# An antibody Fv against an Asticcacaulis STAS/SEC14 domain-containing protein

The site on this Asticcacaulis STAS/SEC14 domain-containing protein posed a problem of mixed chemistry. Aromatic and aliphatic side chains lay beside charges of both signs and exposed loop backbone, so a binder had to cover greasy surface without stranding polar groups. All structures and binding effects described here were computed, not measured.

Target: MRSRLIFSIDEEQKRITVRYIGDISGNEIVTELTKHLESVGDVWLYDMTFDMRRFEGFVPFEELARLAKHWATIAQGRDVGRKVAIVSNDPLVLARANAYSIEFPTRSFRIFQDMADADLWLDGELTESAAKLVS

Starting Fv: VH: EVQLVESGGGLIQPGGSLRLSCAASGLDLSYYILHWVRQAPGKGLEWVSVLDILGPNKYADSVKGRFTISRNNSKNTLYLQMNSLRAEDTAIYYCARLNEDLYLSWGQGTLVTVSS VL: DIQMTQSPSSVSASVGDRVTITCRASQGKRSYVAWYQQKPGKAPQLLIYANDKLASGVPPRFSGSGSGTDFTLTITSLQPEDFASYYCQQAYHPIIQTFGGGTKVEIK

Structure prediction before any mutation:
Amino acid sequence: MRSRLIFSIDEEQKRITVRYIGDISGNEIVTELTKHLESVGDVWLYDMTFDMRRFEGFVPFEELARLAKHWATIAQGRDVGRKVAIVSNDPLVLARANAYSIEFPTRSFRIFQDMADADLWLDGELTESAAKLVS
Amino acid sequence: EVQLVESGGGLIQPGGSLRLSCAASGLDLSYYILHWVRQAPGKGLEWVSVLDILGPNKYADSVKGRFTISRNNSKNTLYLQMNSLRAEDTAIYYCARLNEDLYLSWGQGTLVTVSS
Amino acid sequence: DIQMTQSPSSVSASVGDRVTITCRASQGKRSYVAWYQQKPGKAPQLLIYANDKLASGVPPRFSGSGSGTDFTLTITSLQPEDFASYYCQQAYHPIIQTFGGGTKVEIK
Repeated sequence: MRSRLIFSIDEEQKRITVRYIGDISGNEIVTELTKHLESVGDVWLYDMTFDMRRFEGFVPFEELARLAKHWATIAQGRDVGRKVAIVSNDPLVLARANAYSIEFPTRSFRIFQDMADADLWLDGELTESAAKLVS
Repeated sequence: EVQLVESGGGLIQPGGSLRLSCAASGLDLSYYILHWVRQAPGKGLEWVSVLDILGPNKYADSVKGRFTISRNNSKNTLYLQMNSLRAEDTAIYYCARLNEDLYLSWGQGTLVTVSS
Repeated sequence: DIQMTQSPSSVSASVGDRVTITCRASQGKRSYVAWYQQKPGKAPQLLIYANDKLASGVPPRFSGSGSGTDFTLTITSLQPEDFASYYCQQAYHPIIQTFGGGTKVEIK
């Protein structure tokens, strides 16, 4: 299966879903994600889901920090309280739990093991017991 | 720059107690998973304990009930309280931070010698 | 818990030799193995992380490989400064760190 980043946008709900497929490099991920985010008007108003369940690569944390710096340039703090769901069973994601909030201080992060729980949280329907809160 | 500096090691008799400290600079320890790892003279690395931000702290079986990991966030310092010390606890004790890429960043170590 | 079985426990080698050290994990899950070099009286120093990523400042004669249960550190042309002890490390769900038993690389 070809490695790729799949970017989906729901303009009505203001939601972006990014799916990671296969062994795509950290540099490619940051480059492609940056291009897509720059192409969306008012992108700071969007909630986001990062579906990493089929990801087989590795994104060094320094690449995530570069992305955070770029996001700050795009959003300019206008994204306060917007939700980011990360869907993964990878222990690397758990090790990074607090670091996401440090690198993206205006957004609210949670980690899920399936998309259904992420969607419930974005809808405002999920309780604390079903997800790990990162604040 | 990030530094971890251990202290509190020394010579102690069996049955005694010591408290090790690990002072951090360049990062806020309250956000990180922190470990103690020890190395007996001429031996390999042995995991001792974790201060877990996501659940209960954990200990190696060899130290359960005798050692307690803790921290003081206002002092940015990790501790290992070691009670009922035994000769086999003689080792260099390292504090270590689990990096966001799942490897350890180590302090320089502090020597604990448990001997009559 | 995941156990890491490291081999060999020691190797005698000459400058210029190729040295291969292996670690085997007791479970075949998605794994993130790090490799450390330790010289006498010093803290361990990172060589390889995430199975095959070279740490900053580490010479390219060091390489890591493997997935699942089997992981390898290779030194392709042993240098005098490479005589040291080497350890693998597995983080199973970031709570517990597991180390291989170590490999002492000695001059022949």

Numbering is sequential along each chain, rather than by an antibody scheme. Binder residues are marked HC (heavy chain) or LC (light chain), and unmarked residues belong to the target. Each round mutated the parent, the best design up to that point.

## The loops around Phe58 and Asp90

Round 1 combined HC I53Q with LC R30N, Y32R and H93L. LC Arg30 had formed a salt bridge with Asp90 and hydrogen bonds to the Phe55 and Gly57 backbone, while LC Tyr32 hydrogen-bonded to Asp90 and lay against Phe58, Pro91 and Leu92. HC Ile53 and LC His93 only grazed Asn98 and Pro91, respectively. The set was predicted to diminish binding sharply, and no reliable pose emerged. Replacing both partners of Asp90 was a plausible cause.

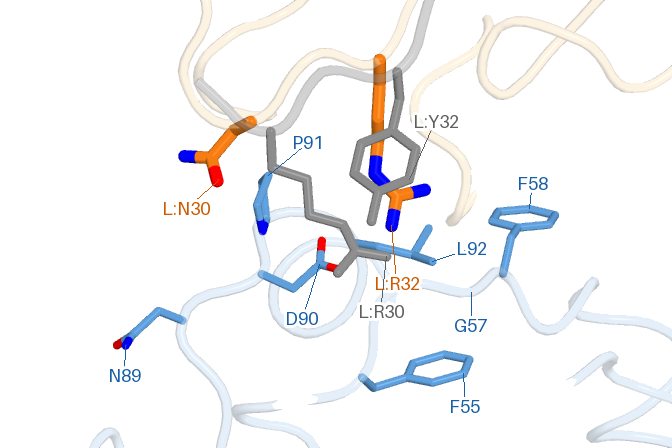
LC Y32R and R30N overlaid on the parent's pose near Phe58 and Asp90, with old side chains gray, new ones orange and target residues blue. Throughout, dashed lines are the polar contacts of just the one model drawn; the description keeps to bonds found in a majority of the models.

Round 2 introduced LC Y32T, Y49R and K53L, at three positions that all touched Phe58. Predicted binding diminished greatly, with no dependable pose. Losing two tyrosines probably stripped away much of that ring's cover.

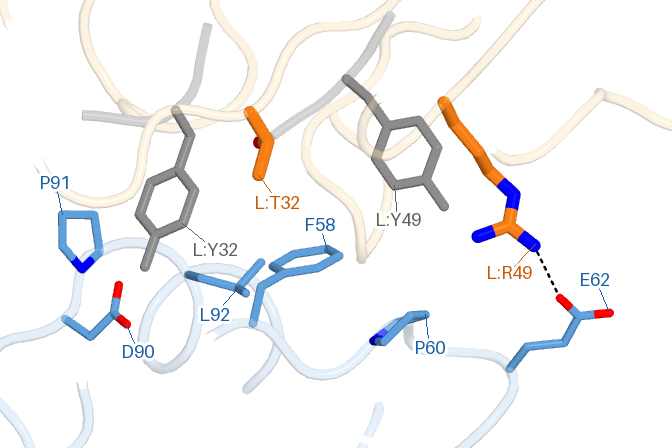
LC Y32T and Y49R near Phe58, Pro60 and Asp90.

Round 3 joined HC E100W and D101F to LC Y49K, removing a tyrosine from beside Phe58. HC Glu100 had rested on Phe61, Arg96 and Ala99. HC Asp101 had touched Phe58, paired with Arg96 and hydrogen-bonded to the Phe61 backbone. This variant was predicted to diminish binding severely and could not be placed reliably. Phenylalanine could reproduce neither of the aspartate's polar bonds, which may have contributed.

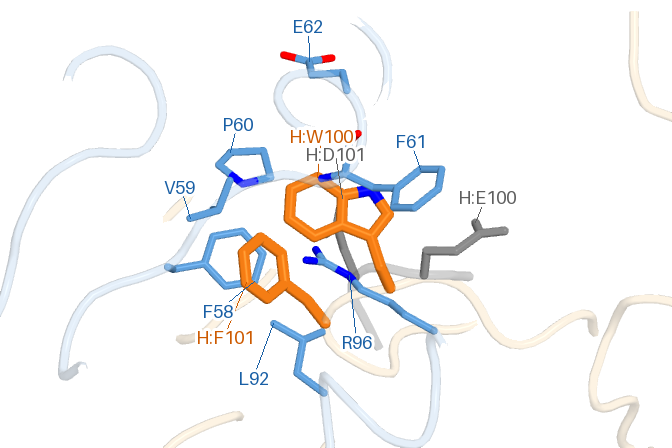
HC E100W and D101F overlaid on the parent's pose near Phe58, Phe61 and Arg96.

Round 4 tried HC Y32D and L54R with LC R30T and P94Q. Besides LC Arg30's network, the old contacts were LC Pro94 on Pro91 and HC Leu54 brushing Lys132; HC Tyr32 had no steady partner. The mutations were predicted to diminish binding. HC Arg54 found the Leu94 backbone, but LC Thr30 and LC Gln94 held no lasting contacts. Threonine was presumably too short, and lacked the charge, to replace arginine.

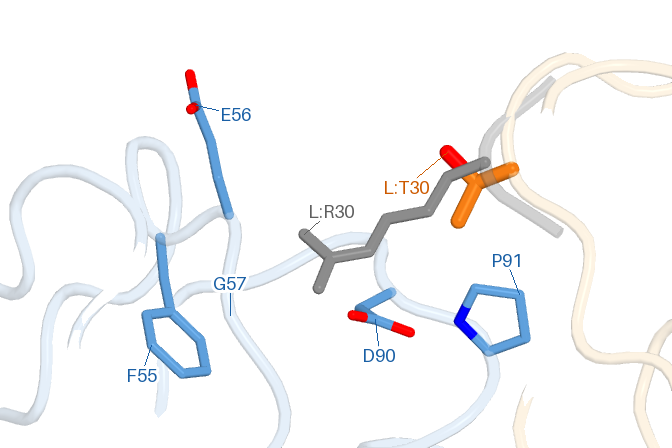
LC R30T near Phe55, Gly57 and Asp90.

In round 5, HC L54D changed the residue near Lys132, while HC D101N and LC R30S replaced the partners of Arg96 and Asp90. Binding was predicted to diminish steeply, and the pose was uncertain. Asparagine kept aspartate's shape, but the removal of both salt bridges likely mattered more.

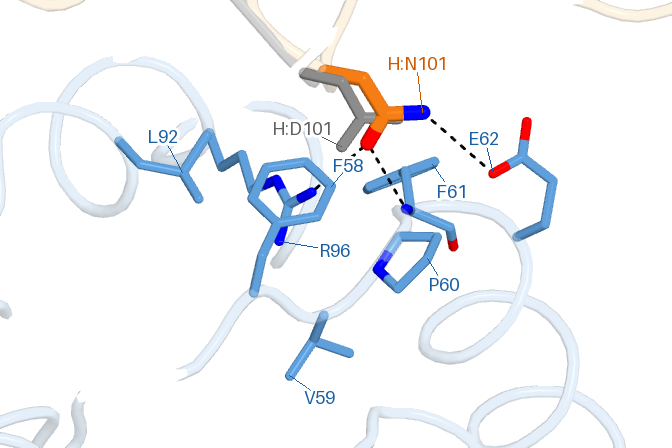
HC D101N near Phe58, Phe61 and Arg96.

## The helical face around Phe61 and Arg96

Round 6 brought HC I53L and E100F together with LC I95L. HC Ile53 had skimmed Asn98, HC Glu100 had lain over Phe61, Arg96 and Ala99, and LC Ile95 had no steady contact. The combination was predicted to boost binding greatly and became the parent. HC Phe100 kept the same neighbours and the backbone hydrogen bond to Arg96, HC Leu53 settled against Asn98, and HC Leu102 gained Pro91. A ring probably suited this largely nonpolar patch better than a carboxylate, although no mutation was tested alone.

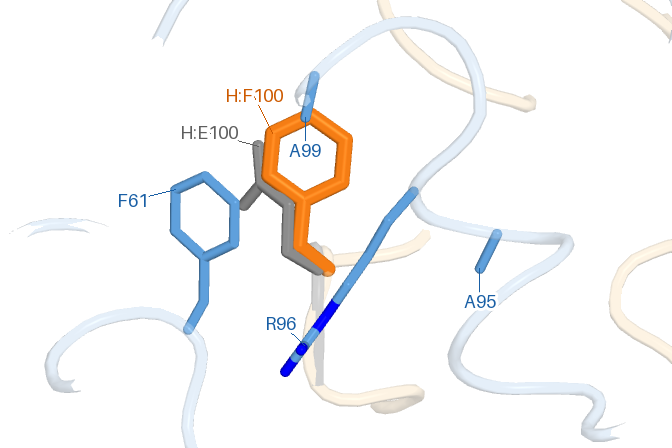
HC E100F among Phe61, Ala95, Arg96 and Ala99.

Round 7 applied HC D101F with LC R30I and Y32R, replacing the side chains bonded to Arg96 and Asp90. The models predicted greatly diminished binding and gave no trustworthy pose. An arginine at LC 32 apparently could not make up for the lost polar bonds and ring.

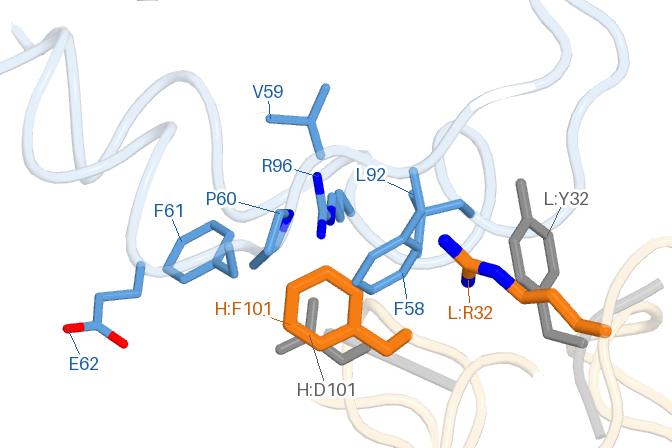
LC Y32R and HC D101F overlaid on the parent's pose near Phe58, Leu92 and Arg96.

Round 8 made HC Y31K, L54V and F100R. The outgoing residues had contacted Ile102, Leu133 (faintly) and the Phe61 patch, respectively. These were predicted to diminish binding substantially. HC Lys31 and HC Arg100 both hydrogen-bonded to Asn98, but HC Arg100 no longer packed against Arg96, and HC Val54 had no steady partner. Positive charge beside Arg96 may have cost more than the new bonds returned.

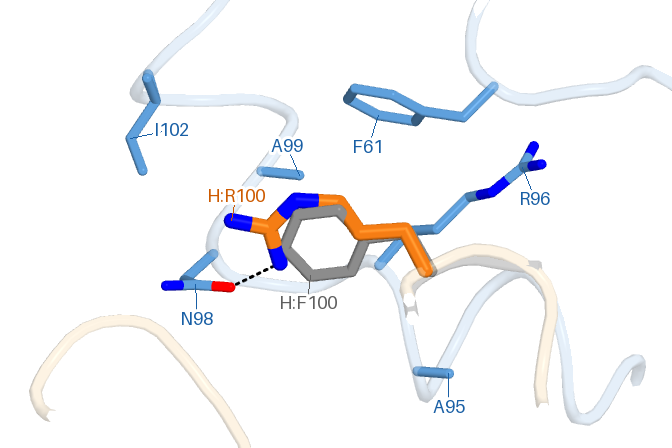
HC F100R near Phe61, Arg96 and Asn98.

## The Pro91 helix and its flanks

Round 9 tested HC Y31W, L98N and L102M with LC P94E. HC Tyr31 had touched Ile102, HC Leu98 had grazed Ala95, HC Leu102 had covered Pro91 and Leu92, and LC Pro94 had met Pro91, Leu94 and Ala95. Predicted binding diminished. The pose shifted, HC Met102 kept only Leu92, LC Glu94 scarcely reached Pro91, and LC Tyr32 lost its bond to Asp90. New contacts elsewhere seemingly did not compensate for uncovering this nonpolar ridge.

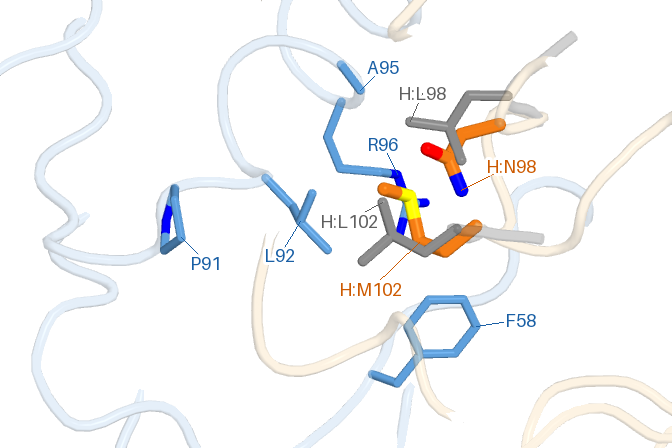
HC L102M and L98N near Pro91, Leu92 and Ala95.

Round 10 comprised HC L54Y and D101M with LC R30Y and P94G, changing the light touch on Leu133, both salt bridges and the proline on the ridge. It was predicted to diminish binding. In a shifted pose, HC Tyr54 packed against Ala97, Asn98, Lys132 and Val134, HC Met101 retained only Phe58, and LC Tyr30 lay on Asn89, Asp90 and Pro91. LC Gly94 lost contact. Added packing appeared to be a poor exchange for the charge pairs.

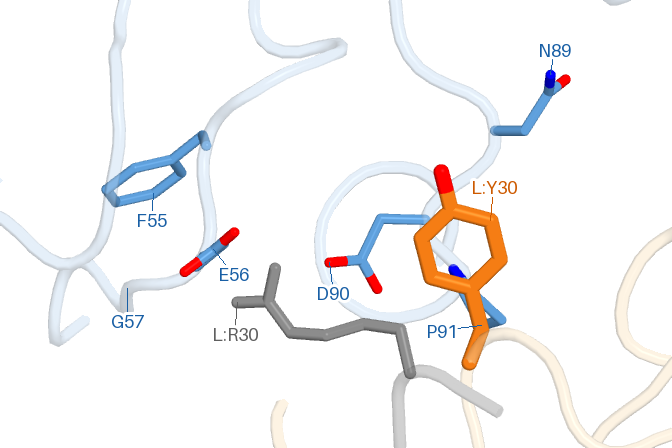
LC R30Y near Asn89, Asp90 and Pro91.

Round 11 combined HC L54M, D101Y and L102I with LC Y32F. The old residues had touched Leu133 (lightly), Arg96, the Pro91 ridge and Asp90, in that order. A large drop in binding was predicted, with no credible pose. The missing carboxylate and tyrosine hydroxyl were both suspects, but their effects could not be separated.

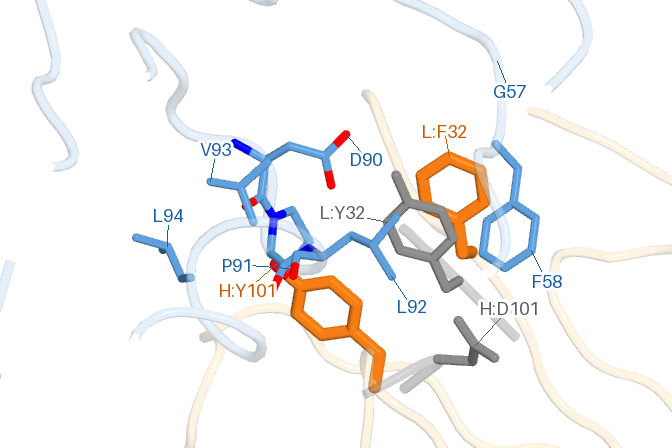
HC D101Y and LC Y32F overlaid on the parent's pose near Phe58, Asp90 and Leu92.

Round 12 introduced HC F100W with LC R30K and P94V, at the positions facing Phe61, Asp90 and Pro91. Predicted binding was essentially unchanged, and the parent was retained. HC Trp100 additionally reached Ile102, LC Lys30 preserved the salt bridge and both backbone bonds, and LC Val94 touched only Pro91. Keeping each position's chemical character probably explained the tolerance.

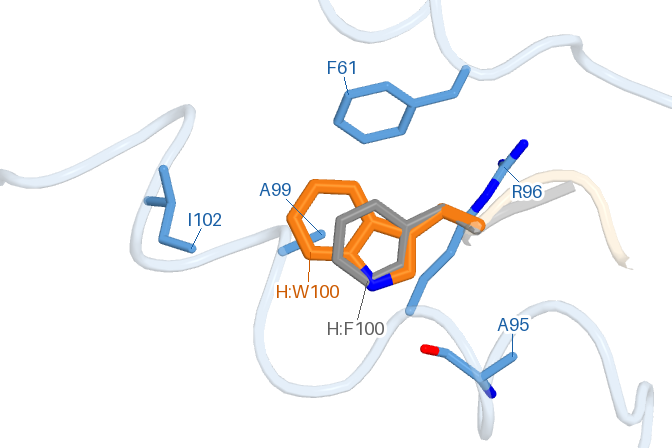
HC F100W near Phe61, Arg96 and Ile102.

Round 13 made HC S30D, L98F and L102F with LC A50D. HC Ser30 and HC Leu98 had only brushed Asn98 and Ala95, whereas HC Leu102 sat on the ridge and LC Ala50 against Phe58. The set was predicted to diminish binding markedly, leaving the pose unresolved. Crowding by the rings, or a carboxylate against Phe58, could have been responsible.

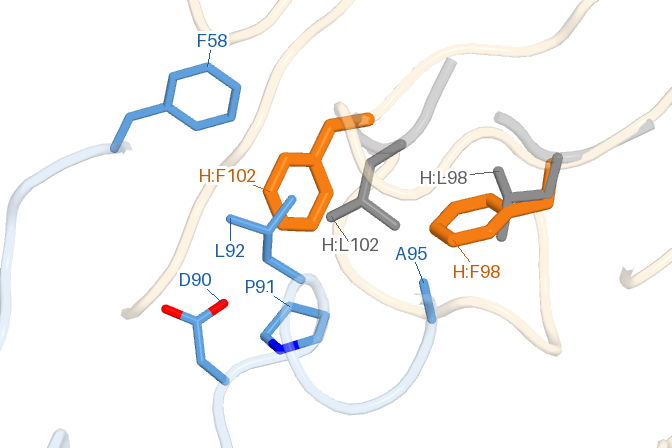
HC L102F and L98F overlaid on the parent's pose near Pro91, Leu92 and Ala95.

## The rim at Pro60 and Ile102

Round 14 joined HC Y31I and L54D to LC S31K and K53Y. HC Tyr31 had rested on Ile102, HC Leu54 had grazed Leu133, LC Lys53 had touched Phe58, and LC Ser31 had no steady partner. The mutations were predicted to boost binding, and this variant became the parent. HC Ile31 contacted Asn98 and Ile102, and LC Tyr53 spanned Phe58 and Pro60, while HC Asp54 and LC Lys31 made little or no contact. Broader packing at the rim may have outweighed small losses, including LC Arg30's bond to Gly57.

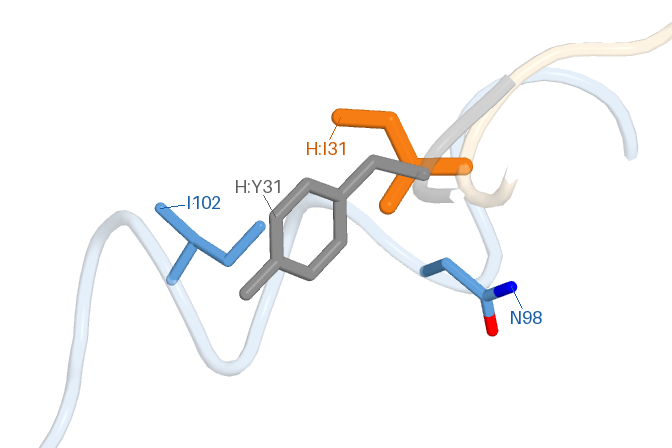
HC Y31I beside Asn98 and Ile102.

Round 15 placed tryptophans through HC F100W and LC Y49W and Y53W, replacing the ring on Phe61 and two tyrosines on Phe58. Binding was predicted to diminish. HC Trp100 again reached Ile102 and LC Trp49 added Pro60, but LC Trp53 lost Phe58. Since HC Trp100 had been tolerated in round 12, the neighbouring light-chain indoles were the likelier burden.

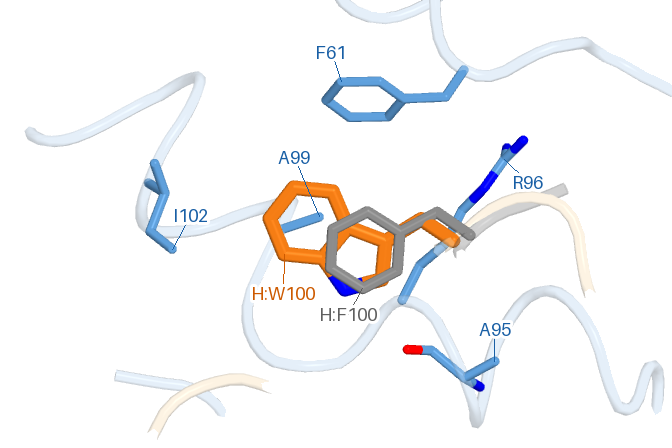
HC F100W near Phe61, Ala99 and Ile102.

Round 16 combined HC D101N and L102G with LC A50D and P94R, at residues that had paired with Arg96, flanked Pro91 and touched Phe58. The prediction was for strongly diminished binding, without a reliable pose. Losing a salt bridge and a leucine side chain while adding charges against nonpolar surface offered several possible causes.

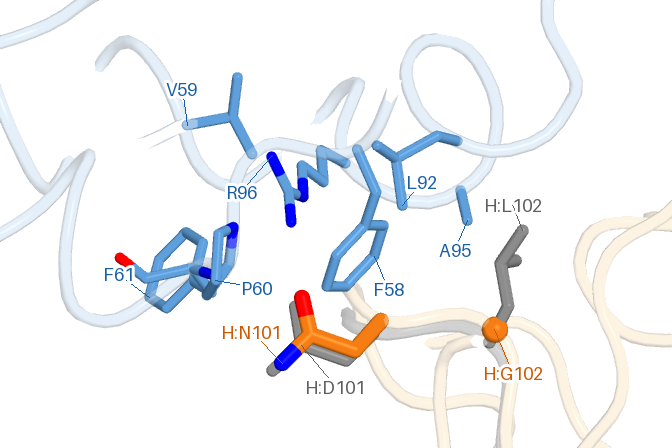
HC D101N and L102G overlaid on the parent's pose near Phe61, Leu92 and Arg96.

## What the site wants from a binder

The round 14 design was the best overall, with a confidently modelled interface and predicted binding far stronger than at the start. It carried HC Y31I, I53L, L54D and E100F, and LC S31K, K53Y and I95L.

Final Fv: VH: EVQLVESGGGLIQPGGSLRLSCAASGLDLSIYILHWVRQAPGKGLEWVSVLDLDGPNKYADSVKGRFTISRNNSKNTLYLQMNSLRAEDTAIYYCARLNFDLYLSWGQGTLVTVSS VL: DIQMTQSPSSVSASVGDRVTITCRASQGKRKYVAWYQQKPGKAPQLLIYANDYLASGVPPRFSGSGSGTDFTLTITSLQPEDFASYYCQQAYHPLIQTFGGGTKVEIK

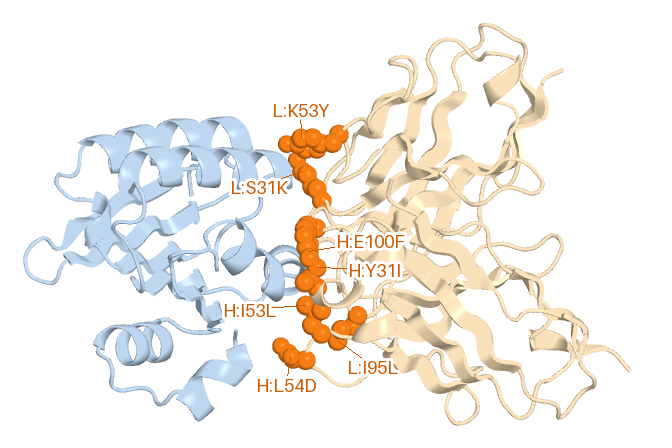
The final complex, with the target pale blue, the binder pale orange and side chains that differ from the start as orange spheres.

Because mutations always came in groups, single-position preferences remained inferences. The predictions favored three polar anchors: HC Asp101 for Arg96 and the Phe61 backbone, a long positive side chain at LC 30 for Asp90, and LC Tyr32 bonded to that same aspartate. Around these they favored an aromatic at HC 100 against Phe61, HC Leu102 and LC Pro94 on the Pro91 ridge, and HC Ile31 by Ile102. Phe58 was best covered by LC Tyr49, a small LC Ala50 and LC Tyr53.

They disfavored trading either salt bridge for packing, putting a positive charge at HC 100, adding charges beside Phe58 or Pro91, and enlarging both LC 49 and LC 53 to tryptophan.